The target is the eukaryotic protein 6542_t:CDS:1.

Target sequence: MSLYFRVKNRRTTIFVTSNPQDEIYSIHKVLSSIISKDPKHIRLYNGDNLLDAGQTVESAGLTDEMVLGMTTFDEETDKWEELQIDKPEPADYEVSSYDEDNYGKGKAKA

Starting nanobody, numbered sequentially along the chain: QVQLVESGGGLVQPGRSLRLSCAASGYTIKYSDVAWYRQAPGKQRELVASIIGLIDINYADSVKGRFTISRDNGKNTVYLQMNSLKPEDTAVYYCNVASNVYWGQGTQVTVSS

All structures and outcomes below were predicted computationally, and none has been tested by experiment.

## Design 1: S32D

S32, in CDR1 of the nanobody, made a hydrogen bond to target D52 and was mutated to aspartate. This was predicted to destabilize the complex severely, and the starting nanobody remained the working design. The model could no longer place the binder with confidence. Most likely, a carboxylate could not replace the hydroxyl as a hydrogen bond donor and was repelled by the target's aspartate.

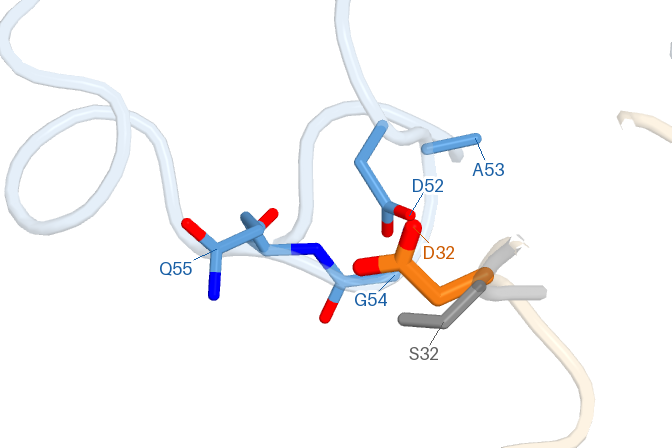
S32D laid onto the earlier design's pose, with the old side chain gray, the new one orange and target D52, A53, G54 and Q55 blue. Only one of the repeated predictions is pictured each time, with dashes for its possible hydrogen bonds; some don't hold up in repeat predictions, and the text doesn't count them.

## Design 2: Y31T

The neighboring CDR1 residue, Y31, lay against target Y25 and A53 and shared a backbone hydrogen bond with target G54. With threonine in its place, predicted affinity decreased sharply. No reliable binding mode emerged, perhaps because a short, branched side chain could not cover the surface that the ring had covered.

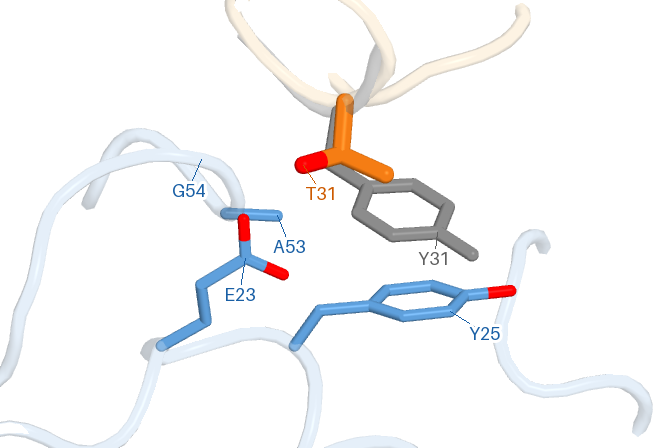
Y31T beside target E23, Y25, A53 and G54.

## Design 3: Y102T

Y102T replaced a CDR3 tyrosine that had no consistent contact with the target. By the model, this design was far less likely to bind. The threonine made no lasting contact either, so the interface did not explain the loss. The tyrosine may have supported the conformation of the nanobody itself.

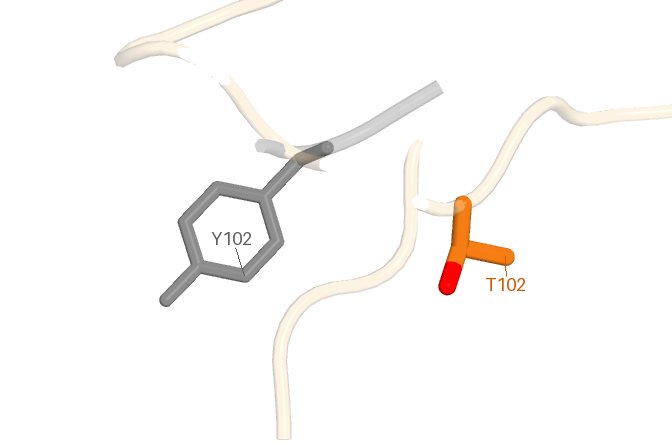
Y102T, with the old binder laid onto the new pose and no target residue near enough to draw.

## Design 4: D56V

In CDR2, D56 formed a salt bridge with target R43 and a hydrogen bond with target W80. Mutating it to valine had a strongly negative predicted effect. Valine still touched W80 but made neither polar interaction, and binder L54 lost its contact with target A53. Nonpolar contact alone seemed a poor substitute at this position.

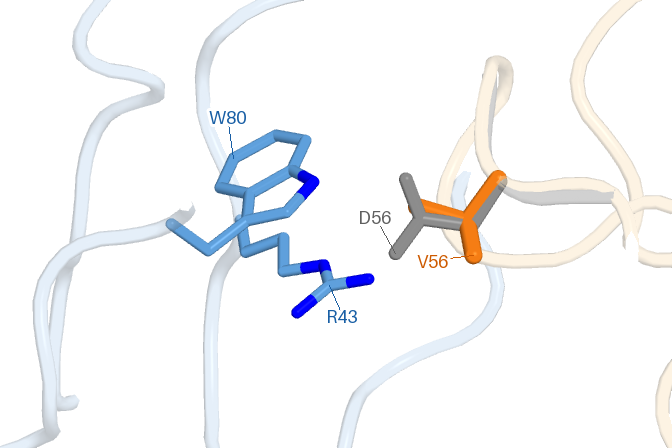
D56V with target R43 and W80.

## Design 5: I55Q

I55 of CDR2, which rested against the aromatic target residues F73 and W80, became glutamine. The mutation was predicted to be highly damaging. Glutamine only grazed those rings and target K40 and H41, while binder L54 again lost touch with target A53. The aromatic patch probably needed a hydrophobic partner, since a flexible amide is costly to bury without hydrogen bonds.

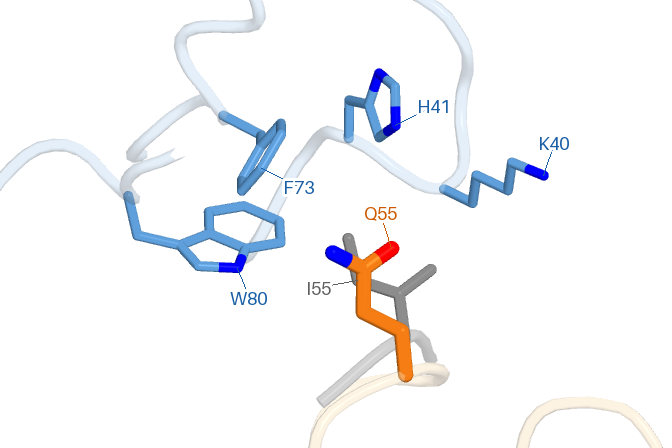
I55Q among target K40, H41, F73 and W80.

## Design 6: D56W

D56W put a tryptophan where the binder's aspartate had linked target R43 and W80. Predicted affinity fell steeply, and the model found no convincing arrangement of the complex. The indole was plausibly too bulky for the site, and it offered no oxygen to accept a hydrogen bond from either target residue.

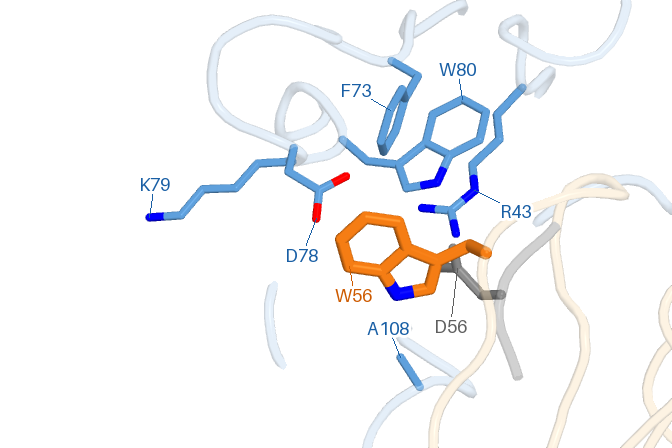
D56W with nearby target residues, including R43, F73, D78 and W80.

## Design 7: S32E

Binder S32, the hydrogen bond partner of target D52, was next mutated to glutamate. The model made this design much less likely to bind and left its placement uncertain. A longer acid thus fared like the shorter one, which pointed to repulsion from D52, though crowding could also explain both. Binder D33 already put one negative charge close to that aspartate.

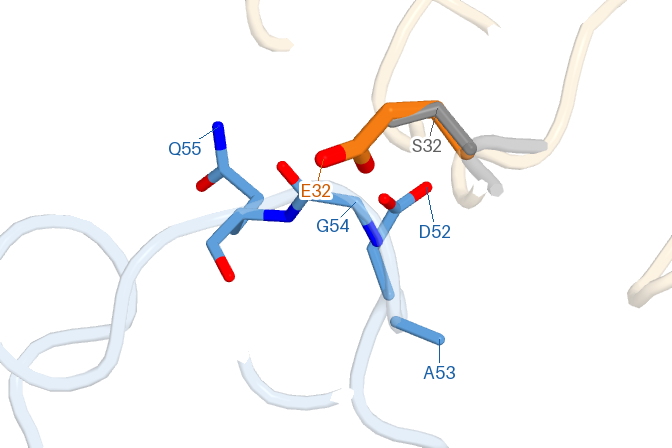
S32E laid onto the earlier design's pose, near target D52, A53, G54 and Q55.

## Design 8: L54N

L54 in CDR2 sat against target Y25, K40 and A53. Its replacement by asparagine, similar in size but polar, was predicted to destabilize the complex. The asparagine kept no regular contact with the target, and an added hydrogen bond from binder Y27 to target Q55 did not compensate. Lost hydrophobic packing was the likely cause. The starting nanobody was still the working design.

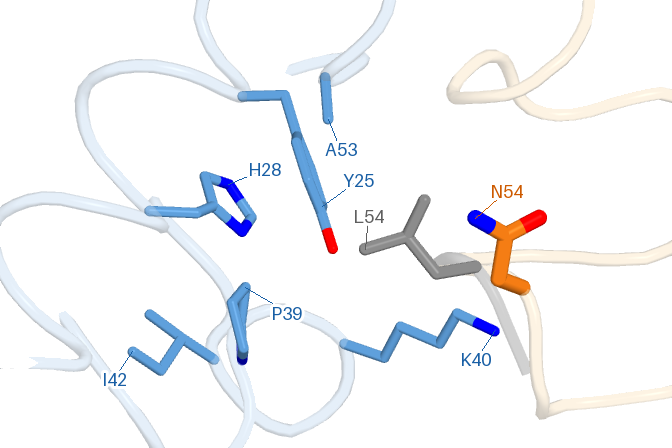
L54N with surrounding target residues, including Y25, K40 and A53.

## Design 9: G53S

G53 of CDR2 only brushed target K40, R43, L50 and W80. When it was mutated to serine, predicted affinity increased, and this became the working design. The serine lay against R43 and formed a hydrogen bond with it, although binder L54 gave up its contact with target A53. A small hydroxyl side chain apparently made use of space that glycine had left empty.

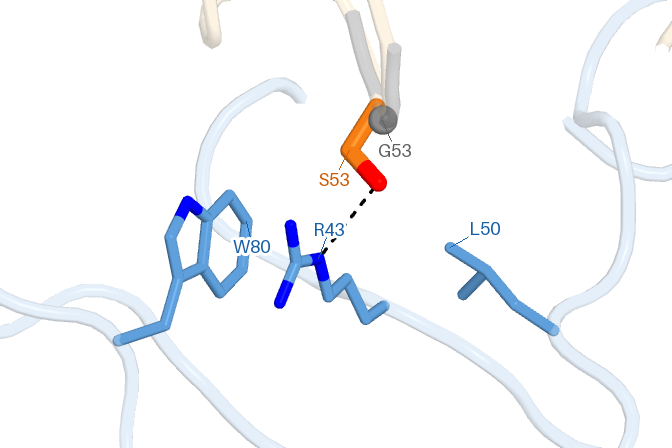
G53S beside target R43, L50 and W80.

## Design 10: D56R

D56R reversed the charge of the binder residue that paired with target R43 and both touched and hydrogen-bonded to target W80. The predicted effect was strongly negative, and aspartate was retained. Arginine formed a salt bridge with target D78 instead, while binder S53 gained contact with W80 and binder A98 with target D52. These gains presumably could not offset losing the original interactions and bringing a positive charge near R43.

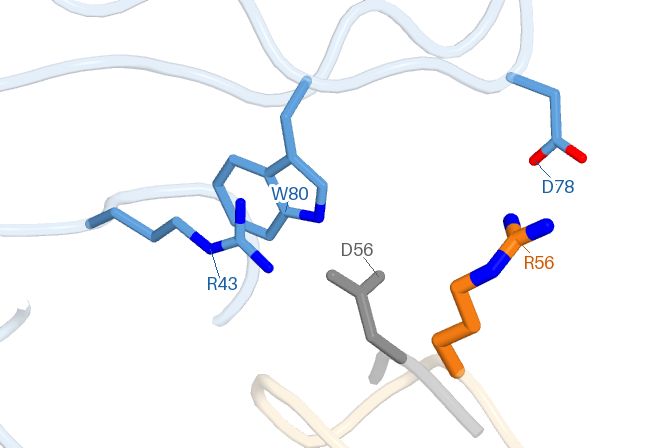
D56R with target R43, D78 and W80.

## Design 11: Y31H

In the working design, Y31 contacted target E23, Y25 and A53 and kept its backbone hydrogen bond to target G54. Histidine at this position was predicted to be tolerated, with no clear gain, and was not carried forward. It preserved all those contacts and added a hydrogen bond to E23. Unlike threonine, the flat imidazole ring seemed able to stand in for tyrosine.

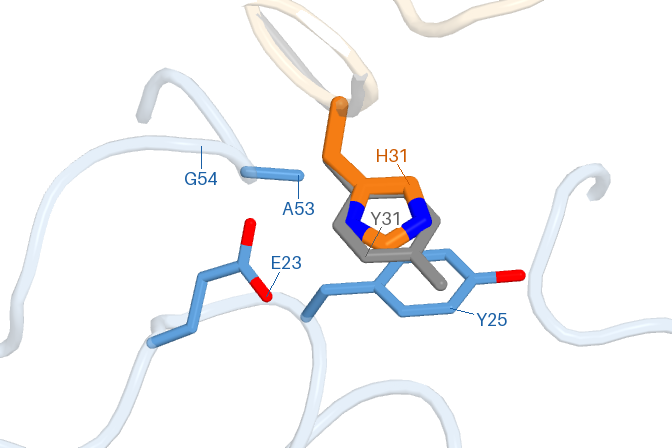
Y31H against target E23, Y25, A53 and G54.

## Design 12: L54F

Binder L54, by now touching only target Y25 and K40, was mutated to phenylalanine. This was predicted to stabilize the complex, and L54F joined G53S in the working design. The ring kept both contacts and reached target A53 as well. Elsewhere, binder Y27 gained a hydrogen bond to target Q55, and binder S53 came into contact with target W80. A larger hydrophobic side chain probably filled the site better, consistent with the loss seen for asparagine.

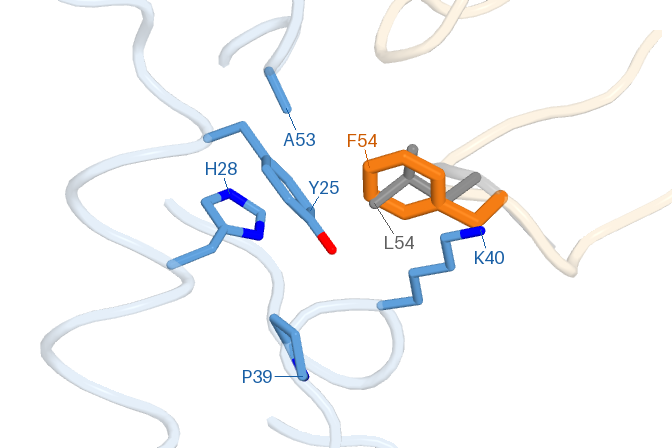
L54F among target Y25, H28, P39, K40 and A53.

## Design 13: Y31H

Y31H was made again, now with F54 present in the binder. As before, the tyrosine had touched target E23, Y25 and A53 and bonded to the backbone of target G54. This time the mutation was predicted to be advantageous, and it entered the working design. Histidine again kept those interactions and added a hydrogen bond to E23, a plausible source of the gain. Its contacts matched those in design 11, however, so they did not explain why it helped only alongside F54.

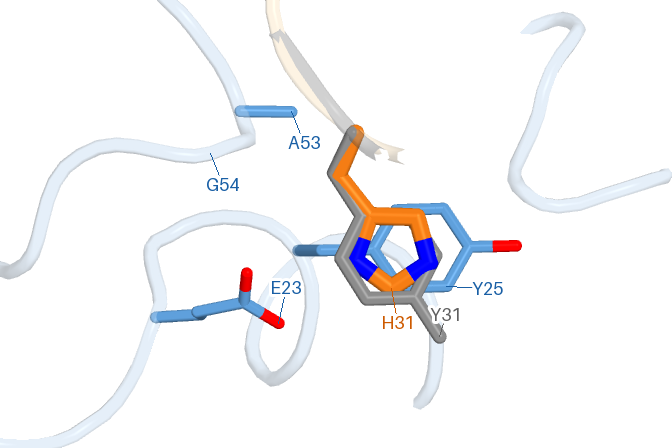
Y31H with target E23, Y25, A53 and G54.

## Design 14: S99D

S99 in CDR3 made only glancing contact with target D52. Changing it to aspartate was predicted to be severely damaging, and serine was kept. The model did not settle on a trustworthy pose. As with the acids at binder position 32, the likeliest reason was added negative charge near D52, this time from a different loop.

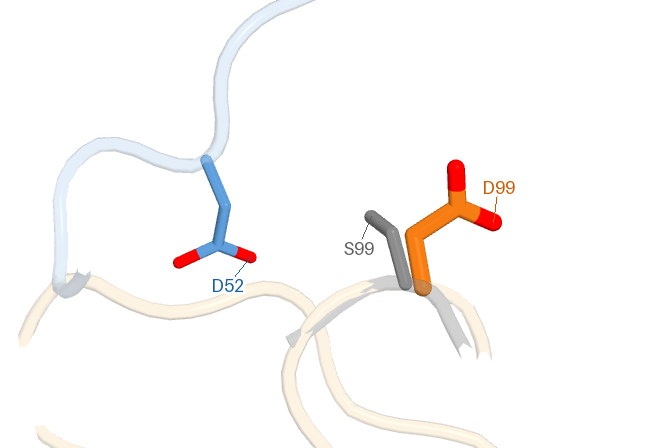
S99D laid onto the earlier design's pose, next to target D52.

## Design 15: F54P

Proline replaced binder F54, whose ring spanned target Y25, K40 and A53. A large decrease in predicted affinity followed, so phenylalanine stayed. Proline held no persistent contact, and the packing of binder H31 against target E23 and of binder S53 against target W80 also disappeared. Besides removing the ring's broad surface, proline may have distorted CDR2 by restricting its backbone.

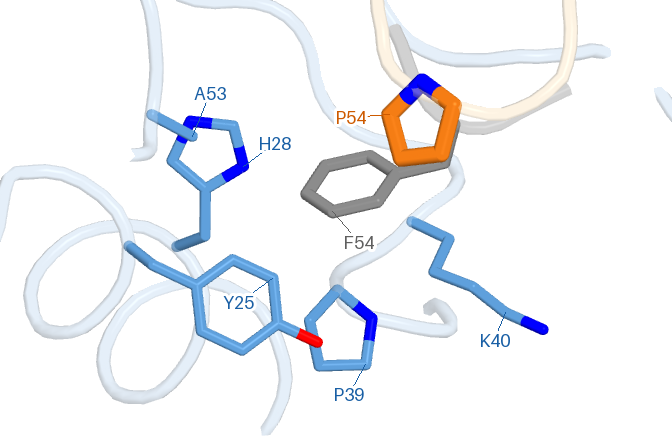
F54P with target Y25, H28, P39, K40 and A53.

## Design 16: D56T

Binder D56, still salt-bridged to target R43 and hydrogen-bonded to target W80, was mutated to threonine. Predicted affinity was essentially unchanged, and the working design kept aspartate. Threonine lost the salt bridge but preserved the hydrogen bond, which the similarly shaped valine could not make. This suggested that a small polar partner for W80 mattered more than the charge. The other mutations here were made in earlier backgrounds, though, so the comparison was imperfect.

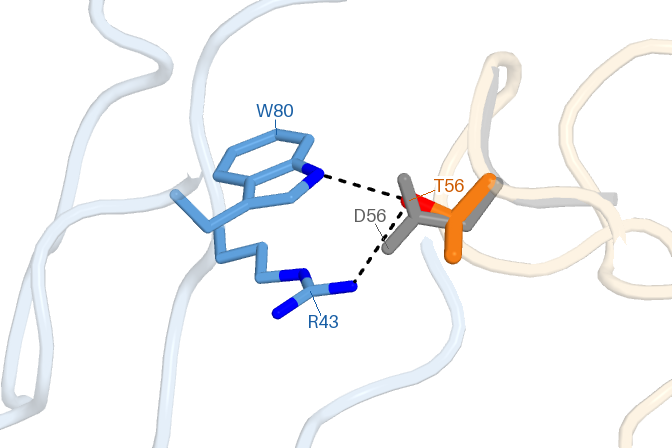
D56T beside target R43 and W80.

## Design 17: I52G

I52G removed a CDR2 side chain that made only marginal contact with target R43 and L50. It was predicted to destabilize the complex greatly and was not adopted. Glycine had no consistent target contact, but so small a change at the interface hardly accounted for the result. Isoleucine may have braced the loop that presented binder residues 53 to 56, whereas glycine would have loosened it.

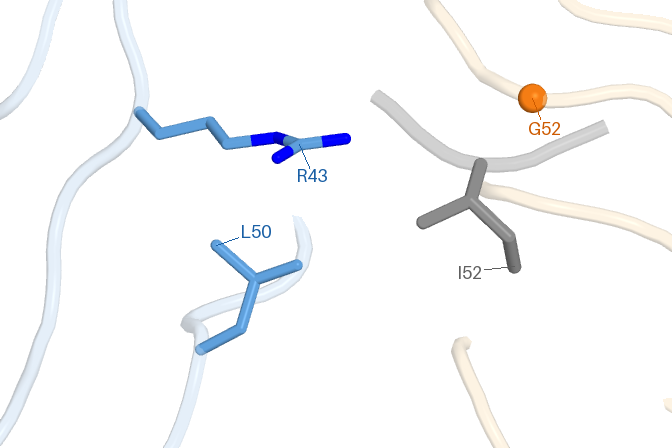
I52G near target R43 and L50.

## Design 18: A98V

A98 of CDR3, which leaned against target Q55, was enlarged to valine. The predicted effect was neutral, and alanine stayed in the working design. Valine touched target D52 as well as Q55. There seemed to be room for it, but little to gain from more hydrocarbon against these polar residues.

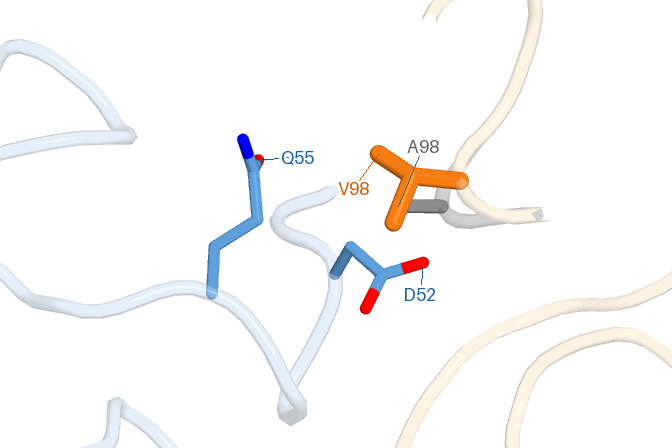
A98V with target D52 and Q55.

## The final design

The best design was design 13, which carried Y31H, G53S and L54F. By the model, it was far more likely to bind than the starting nanobody, and its interface was predicted with confidence.

Final sequence: QVQLVESGGGLVQPGRSLRLSCAASGYTIKHSDVAWYRQAPGKQRELVASIISFIDINYADSVKGRFTISRDNGKNTVYLQMNSLKPEDTAVYYCNVASNVYWGQGTQVTVSS

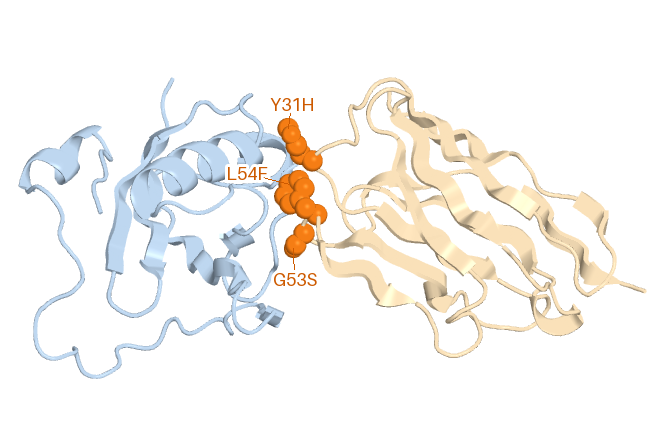
The whole final complex, with the target pale blue, the binder pale orange and the side chains changed by Y31H, G53S and L54F as orange spheres.

## What the predictions favor

The modelled interface was carried mainly by CDR1 and CDR2. In CDR2, the predictions favored serine at 53 to hydrogen-bond with target R43, phenylalanine at 54 to cover target Y25, K40 and A53, and a hydrophobic isoleucine at 55 against target H41, F73 and W80. At 56 they favored a small polar residue, aspartate or threonine, that could hydrogen-bond to W80.

In CDR1, they favored a flat ring at 31 against target Y25 and A53, with histidine also bonding to target E23 and preferred once F54 was present. Serine at 32 suited target D52. Binder Y27, which hydrogen-bonded to target G54 and Q55, and binder D33, whose backbone bonded to D52, were never varied. In CDR3, position 98 accepted alanine or valine.

The predictions argued against new acidic residues near target D52, at binder positions 32 and 99, and against polar amides at 54 and 55, proline at 54, and valine, tryptophan or arginine at 56. They also favored keeping binder I52 and Y102, whose replacement by smaller residues was costly even though they made little or no contact with the target.